Side-chain changes in an antibody against a DUF3788 domain-containing protein

The target, a DUF3788 domain-containing protein: MNELTSRMTGPGNPPADSAVADWVGKDAYKYWKLITQSIEQSYPSVFTPEWLYGGKKHGWSLRYKKNKSFCTLIPEKNRFALLIVFGTEERAKVEAIKNGLAKKTQKEYDQATTYHDGKWLLLVIDTDRVVKDVMLLLTVKRRPINAKHA

The starting antibody Fv: VH: EVQLVESGGALVQPGRSLRLSCAASGFTIEDANMHWVRQAPGKGLEWVSGISVYGSGGGYADSVKGRFTISRDNAKNSLYLQVNSLRAEDTALYYCVKFYSNGDGDLQTIEELDYWGQGTLVTVSS VL: DIVMTQFPLSLPVTPGEPASISCRSSQSLLDVLGYDLLDWYLQKPGQSPQLLIYLADYRFSGVPDRFSGSGSGTDFTLKISRVEAEDVGVYYCMQSLGKPTFGQGTRLEIK

Residues are numbered sequentially along each chain. Antibody residues carry the prefix VH or VL, and the rest belong to the target. All structures and binding outcomes here were computed, and none was measured.

The site spanned several strands and their neighboring loops. At the start, VH CDR2 lay against K68, V85, G87 and D117, while two VH CDR3 aspartates paired with R63. VL CDR1 covered Y115, W120 and L122, VL CDR2 met G54, K57 and H58, and VL CDR3 reached H116. Each trial altered the best design so far, called the template, and was compared with it.

Trial 1, VL S96D, left predicted binding about the same. The serine in CDR3 had only grazed H116, whereas the aspartate packed and hydrogen-bonded there. Elsewhere, VL Y58 gained contact with K57 and VH V53 lost its packing on K68. New hydrogen bonds can bring little, since polar groups must give up water to form them. The change was not kept.

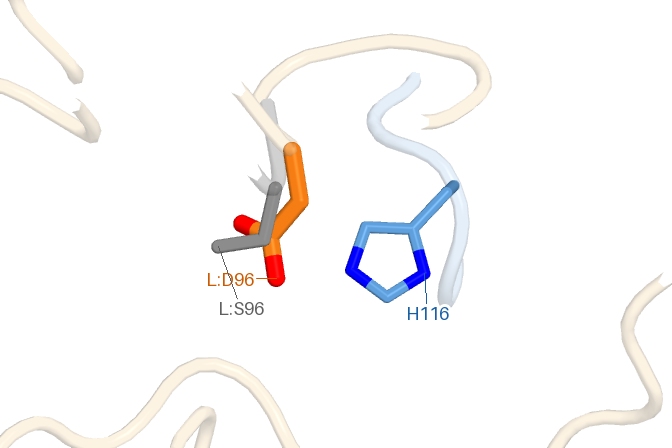
VL S96D beside target H116, with the old side chain gray, the new one orange and target residues blue. Each close-up shows one of several predicted models, with close polar atoms joined by dashes; the text follows the consensus of the predictions, so the two can differ.

Trial 2, VH V53W + VL D31Y + VL G34S, made predicted binding far weaker. The original residues had contacted K68, the Y115 and W120 pair, and H58, respectively. The variant could not be placed reliably and was dropped. All three replacements were larger, so crowding was a possible cause.

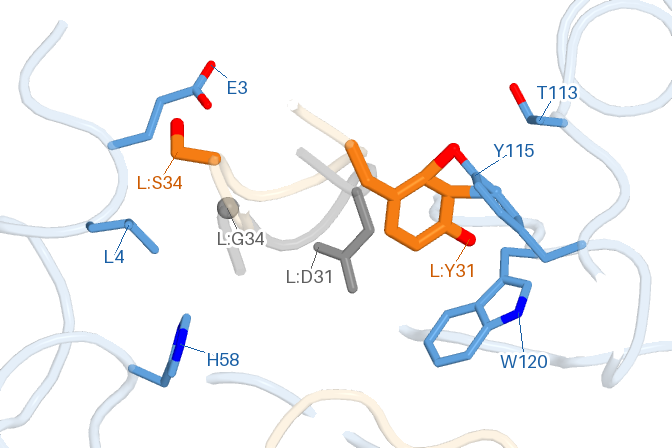
VL D31Y and VL G34S with target H58, Y115 and W120.

Trial 3, VH E30Y, had no clear effect on predicted binding. The CDR1 glutamate had brushed N67, and the tyrosine packed against it and formed a hydrogen bond. That extra contact apparently counted for little, and the template stayed.

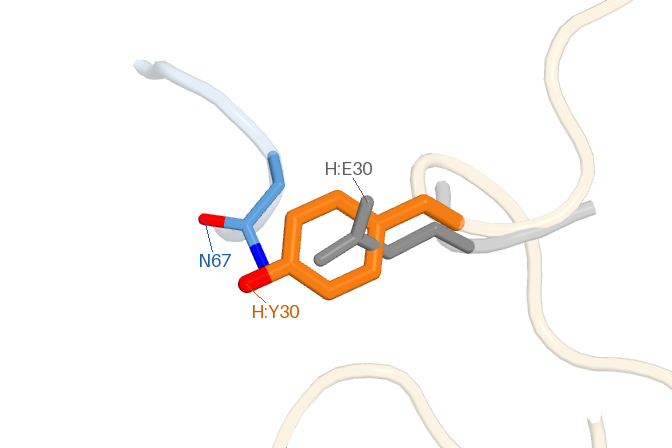
VH E30Y next to target N67.

Trial 4 introduced VH D31P + VL Y58V + VL G98E, and predicted binding was much weaker. VH D31 had lain lightly against K65 and N67, and VL G98 against H116. VL Y58 had done more, packing on G54, G55 and H58 and hydrogen-bonding to H58 and the G54 backbone. Valine's side chain cannot make such bonds, but without a dependable model of the complex, no single change could be blamed. The set was discarded.

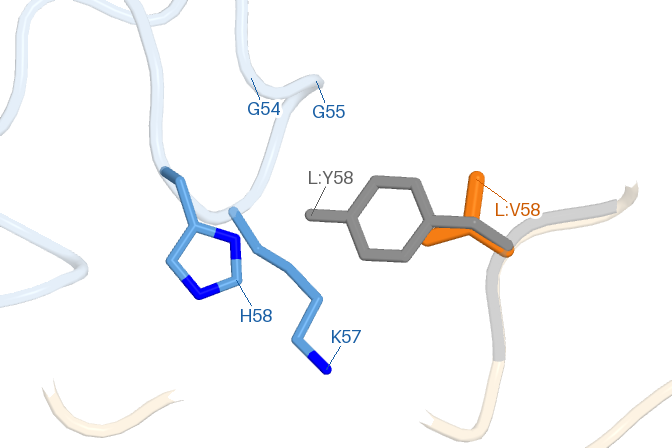
VL Y58V, overlaid on the template's pose, near target G54, G55, K57 and H58.

Trial 5, VH Y54Q + VL D31K + VL Y35I, kept predicted binding roughly level. The glutamine traded the tyrosine's broad packing for a hydrogen bond to K141. The lysine stayed on Y115 and W120 and added a salt bridge to D117, and the isoleucine still touched H58, though VL L33 lost its packing on W120. Gains and losses may have cancelled, and none of the changes was retained.

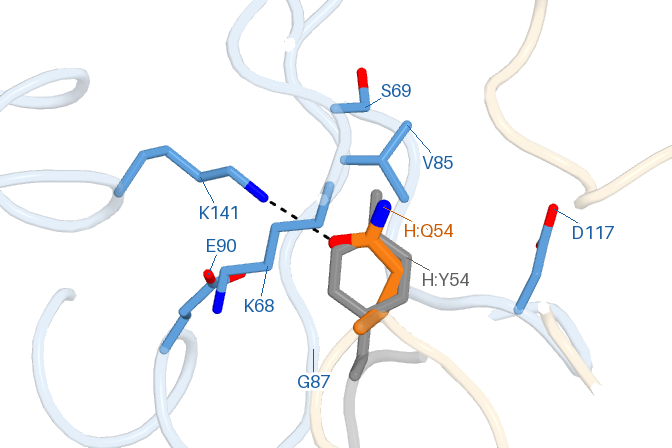
VH Y54Q among target K68, V85, G87, D117 and K141.

Trial 6, VH Y54L + VH Q108D, sharply weakened predicted binding. The tyrosine had covered K68, V85, G87 and D117, while the CDR3 glutamine had only skimmed L52. No trustworthy pose emerged, and the variant was set aside. Loss of the ring alone was a doubtful explanation, since the previous variant had managed without it.

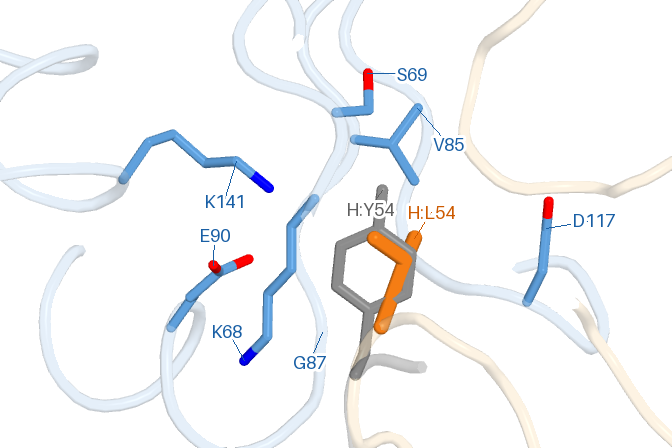
VH Y54L among target K68, V85, G87 and D117.

Trial 7, VH G55V + VL Y58R, strengthened predicted binding. The valine just reached T88, where glycine had made no steady contact. The arginine lost some of the tyrosine's packing but kept the hydrogen bonds to H58 and the G54 backbone, a job suited to a long donor side chain. VH W47 also gained packing on H116, VH V53 touched N67, and VH Y54 bonded to the S69 backbone. This hinted at a better overall fit, though neither change could be credited alone. Both entered the template.

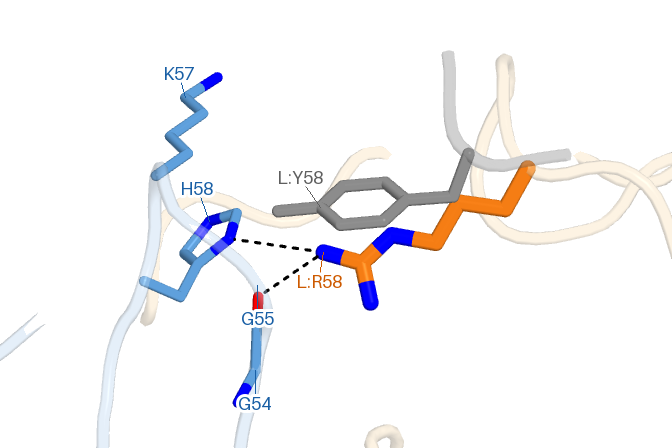
VL Y58R with target G54, G55, K57 and H58.

Trial 8 made the change VL L30Y, which gave far weaker predicted binding. The leucine had scarcely touched Y115, yet with tyrosine the complex could not be modelled convincingly. Contacts did not explain this, although the leucine may have supported the shape of CDR1. It stayed in place.

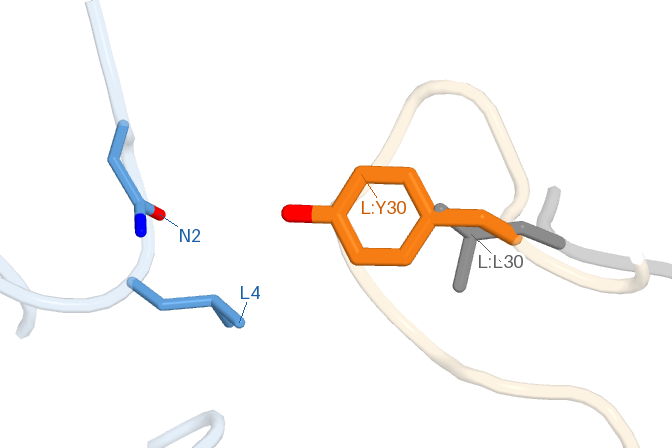
VL L30Y near target N2 and L4.

Trial 9, VH Q108R, led to stronger predicted binding. In this template the glutamine had packed on L52, Y53 and G54, whereas the arginine held no steady contact with the target. The contacts therefore offered no account of the gain. The arginine was carried forward.

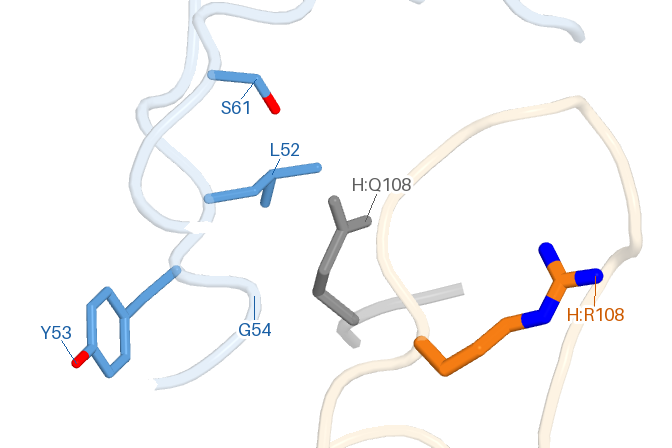
VH Q108R near target L52, Y53, G54 and S61.

Trial 10 combined VH G105P + VL R58W, and predicted binding became weaker. The proline packed on L83, V85 and W120, which glycine had only brushed. The tryptophan lay on G54 and G55 but lacked both of the arginine's hydrogen bonds, and VH D104 lost a salt bridge to K65. Added nonpolar contact seemingly failed to repay the polar losses, so the template stood.

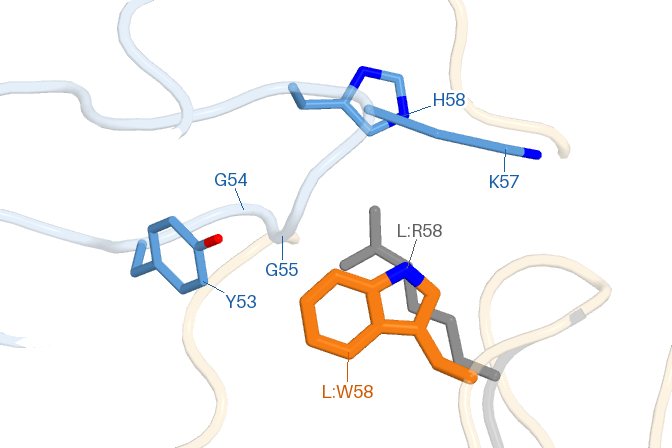
VL R58W with target G54, G55, K57 and H58.

Trial 11, VH Y54L + VL G34A + VL D57R, left predicted binding much weaker. Besides packing, VH Y54 now bonded to the backbones of S69 and T88. VL G34 had hydrogen-bonded to H58, and VL D57 had paired with K57. The variant had no reliable pose and was dropped. An arginine facing K57 could have turned attraction into repulsion, but the other two positions had also been changed in earlier large losses.

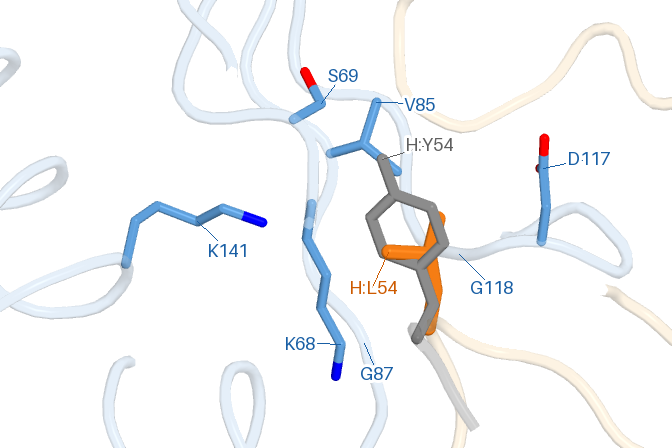
VH Y54L with target K68, S69, V85 and D117.

Trial 12, VH S52N + VH D106N + VL D31N, produced stronger predicted binding. VH N52 hydrogen-bonded to D117, which serine had not steadily contacted. VH N106 gave up a salt bridge to R63 and lightly touched W120, while VL N31 preserved the packing on Y115 and W120. Neutral amides may have suited this aromatic patch and the acidic D117 better than carboxylates did. All three changes joined the template.

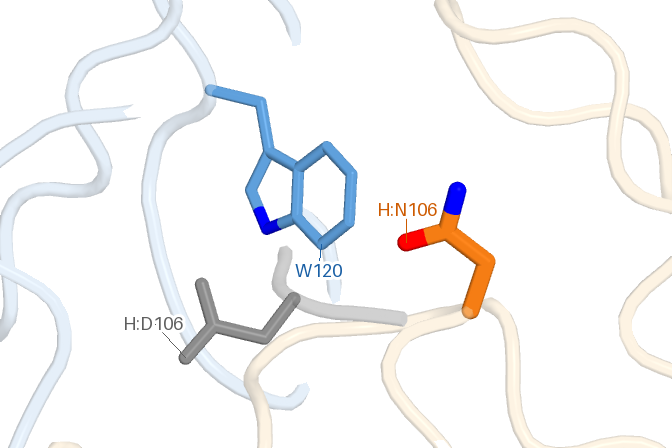
VH D106N beside target W120, with the earlier antibody overlaid on the new pose.

Trial 13, VH R108Y, barely moved predicted binding. Neither residue made steady contact with the target. This suggested that the gain in trial 9 had not depended on positive charge. The arginine remained.

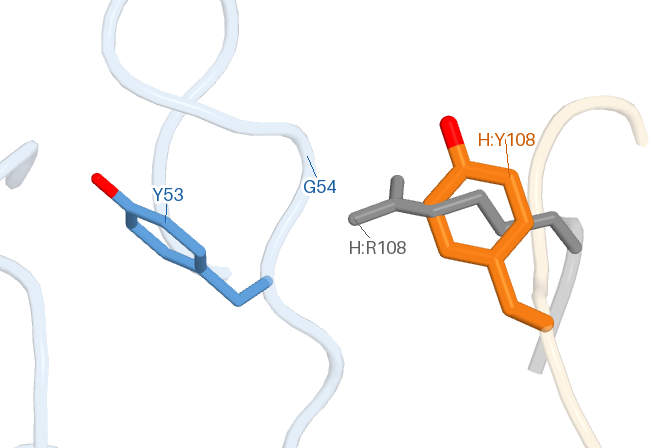
VH R108Y near target Y53 and G54.

With trial 14, VH S56G + VH G103T + VL N31D, predicted binding grew weaker. Removing the serine's hydroxyl cost a hydrogen bond to E89. The threonine grazed only D117, where glycine had also grazed V85 and W120, and the aspartate packed as asparagine had. The bonds from VH N52 to D117 and VL R58 to H58 disappeared too. A thinner hydrogen-bond network plausibly explained the loss, and the changes were not adopted.

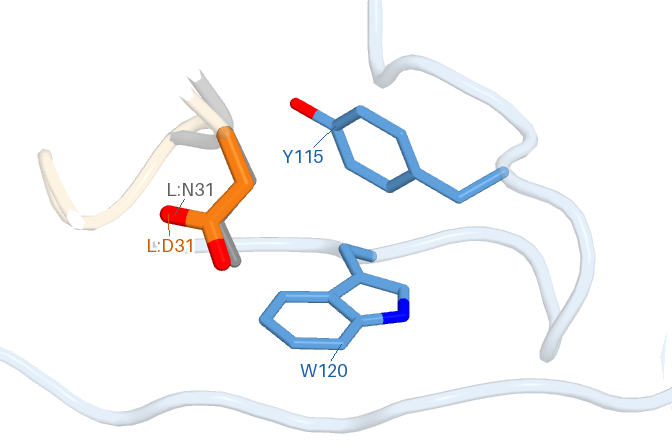
VL N31D against target Y115 and W120.

Trial 15, VH L107V, left predicted binding essentially unchanged. The shorter valine lost the leucine's packing on L52, so that contact appeared dispensable. The template kept leucine.

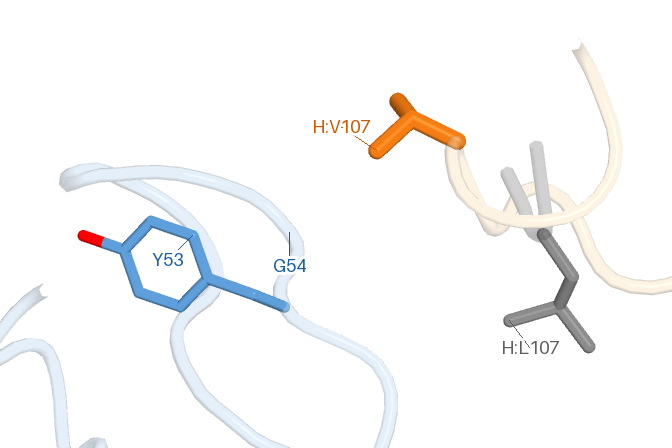
VH L107V near target Y53 and G54, with the earlier antibody overlaid on the new pose.

Trial 16, VH D104Y + VH L107E + VL V32Y, made predicted binding far weaker. VH D104 had supplied the remaining salt bridge to R63, and VH L107 had touched L52. VL V32 had packed on W120 and L122 and made a backbone hydrogen bond with Y115. No credible pose was found, and the variant was discarded. The lost charge pair or added bulk could have been responsible.

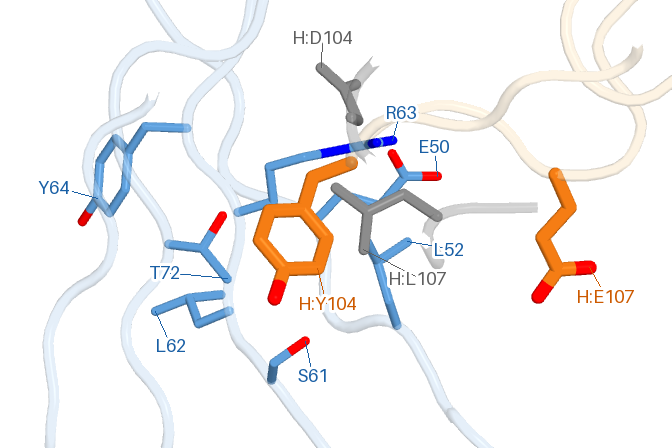
VH D104Y and VH L107E, overlaid on the template's pose, near target E50, L52 and R63.

The best design came from trial 12 and carried VH S52N + VH G55V + VH D106N + VH Q108R + VL D31N + VL Y58R. Its interface was modelled with confidence, and its predicted binding was far stronger than at the start.

The final sequence: VH: EVQLVESGGALVQPGRSLRLSCAASGFTIEDANMHWVRQAPGKGLEWVSGINVYVSGGGYADSVKGRFTISRDNAKNSLYLQVNSLRAEDTALYYCVKFYSNGDGNLRTIEELDYWGQGTLVTVSS VL: DIVMTQFPLSLPVTPGEPASISCRSSQSLLNVLGYDLLDWYLQKPGQSPQLLIYLADRRFSGVPDRFSGSGSGTDFTLKISRVEAEDVGVYYCMQSLGKPTFGQGTRLEIK

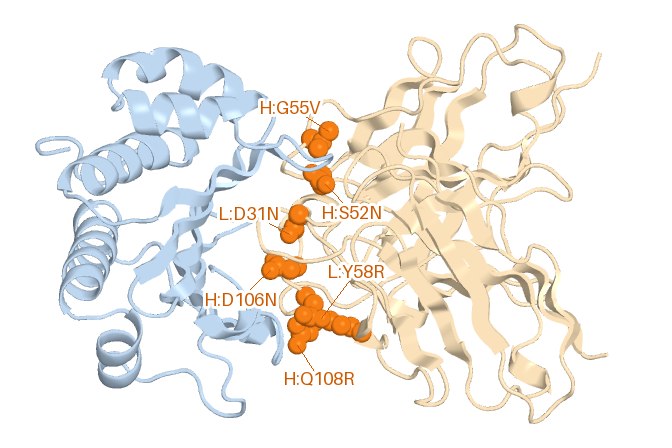
The final complex, with the target pale blue, the antibody pale orange and side chains that differ from the start as orange spheres.

Against this target, the predictions favored a compact VL CDR1 over Y115, W120 and L122, with asparagine at VL 31, aliphatic residues at VL 32 and 33, and glycine at VL 34 beside H58. They favored a long hydrogen-bond donor at VL 58 for G54 and H58, and aspartates at VL 57 and VH 104 for K57 and R63. In VH CDR2, the preferred combination had small polar residues at 52 and 56 for D117 and E89, tyrosine at 54 and valine at 55. Arginine or tyrosine suited VH 108 without steady contact. Most of these preferences came from combined changes and remained inferences.

The predictions argued against new aromatic bulk at VL 30 and, less certainly, at VL 31 and 32. Replacing VL G34, putting leucine at VH 54, or removing either remaining salt bridge also accompanied large predicted losses. Extra contact with H116 or N67 alone brought no clear benefit.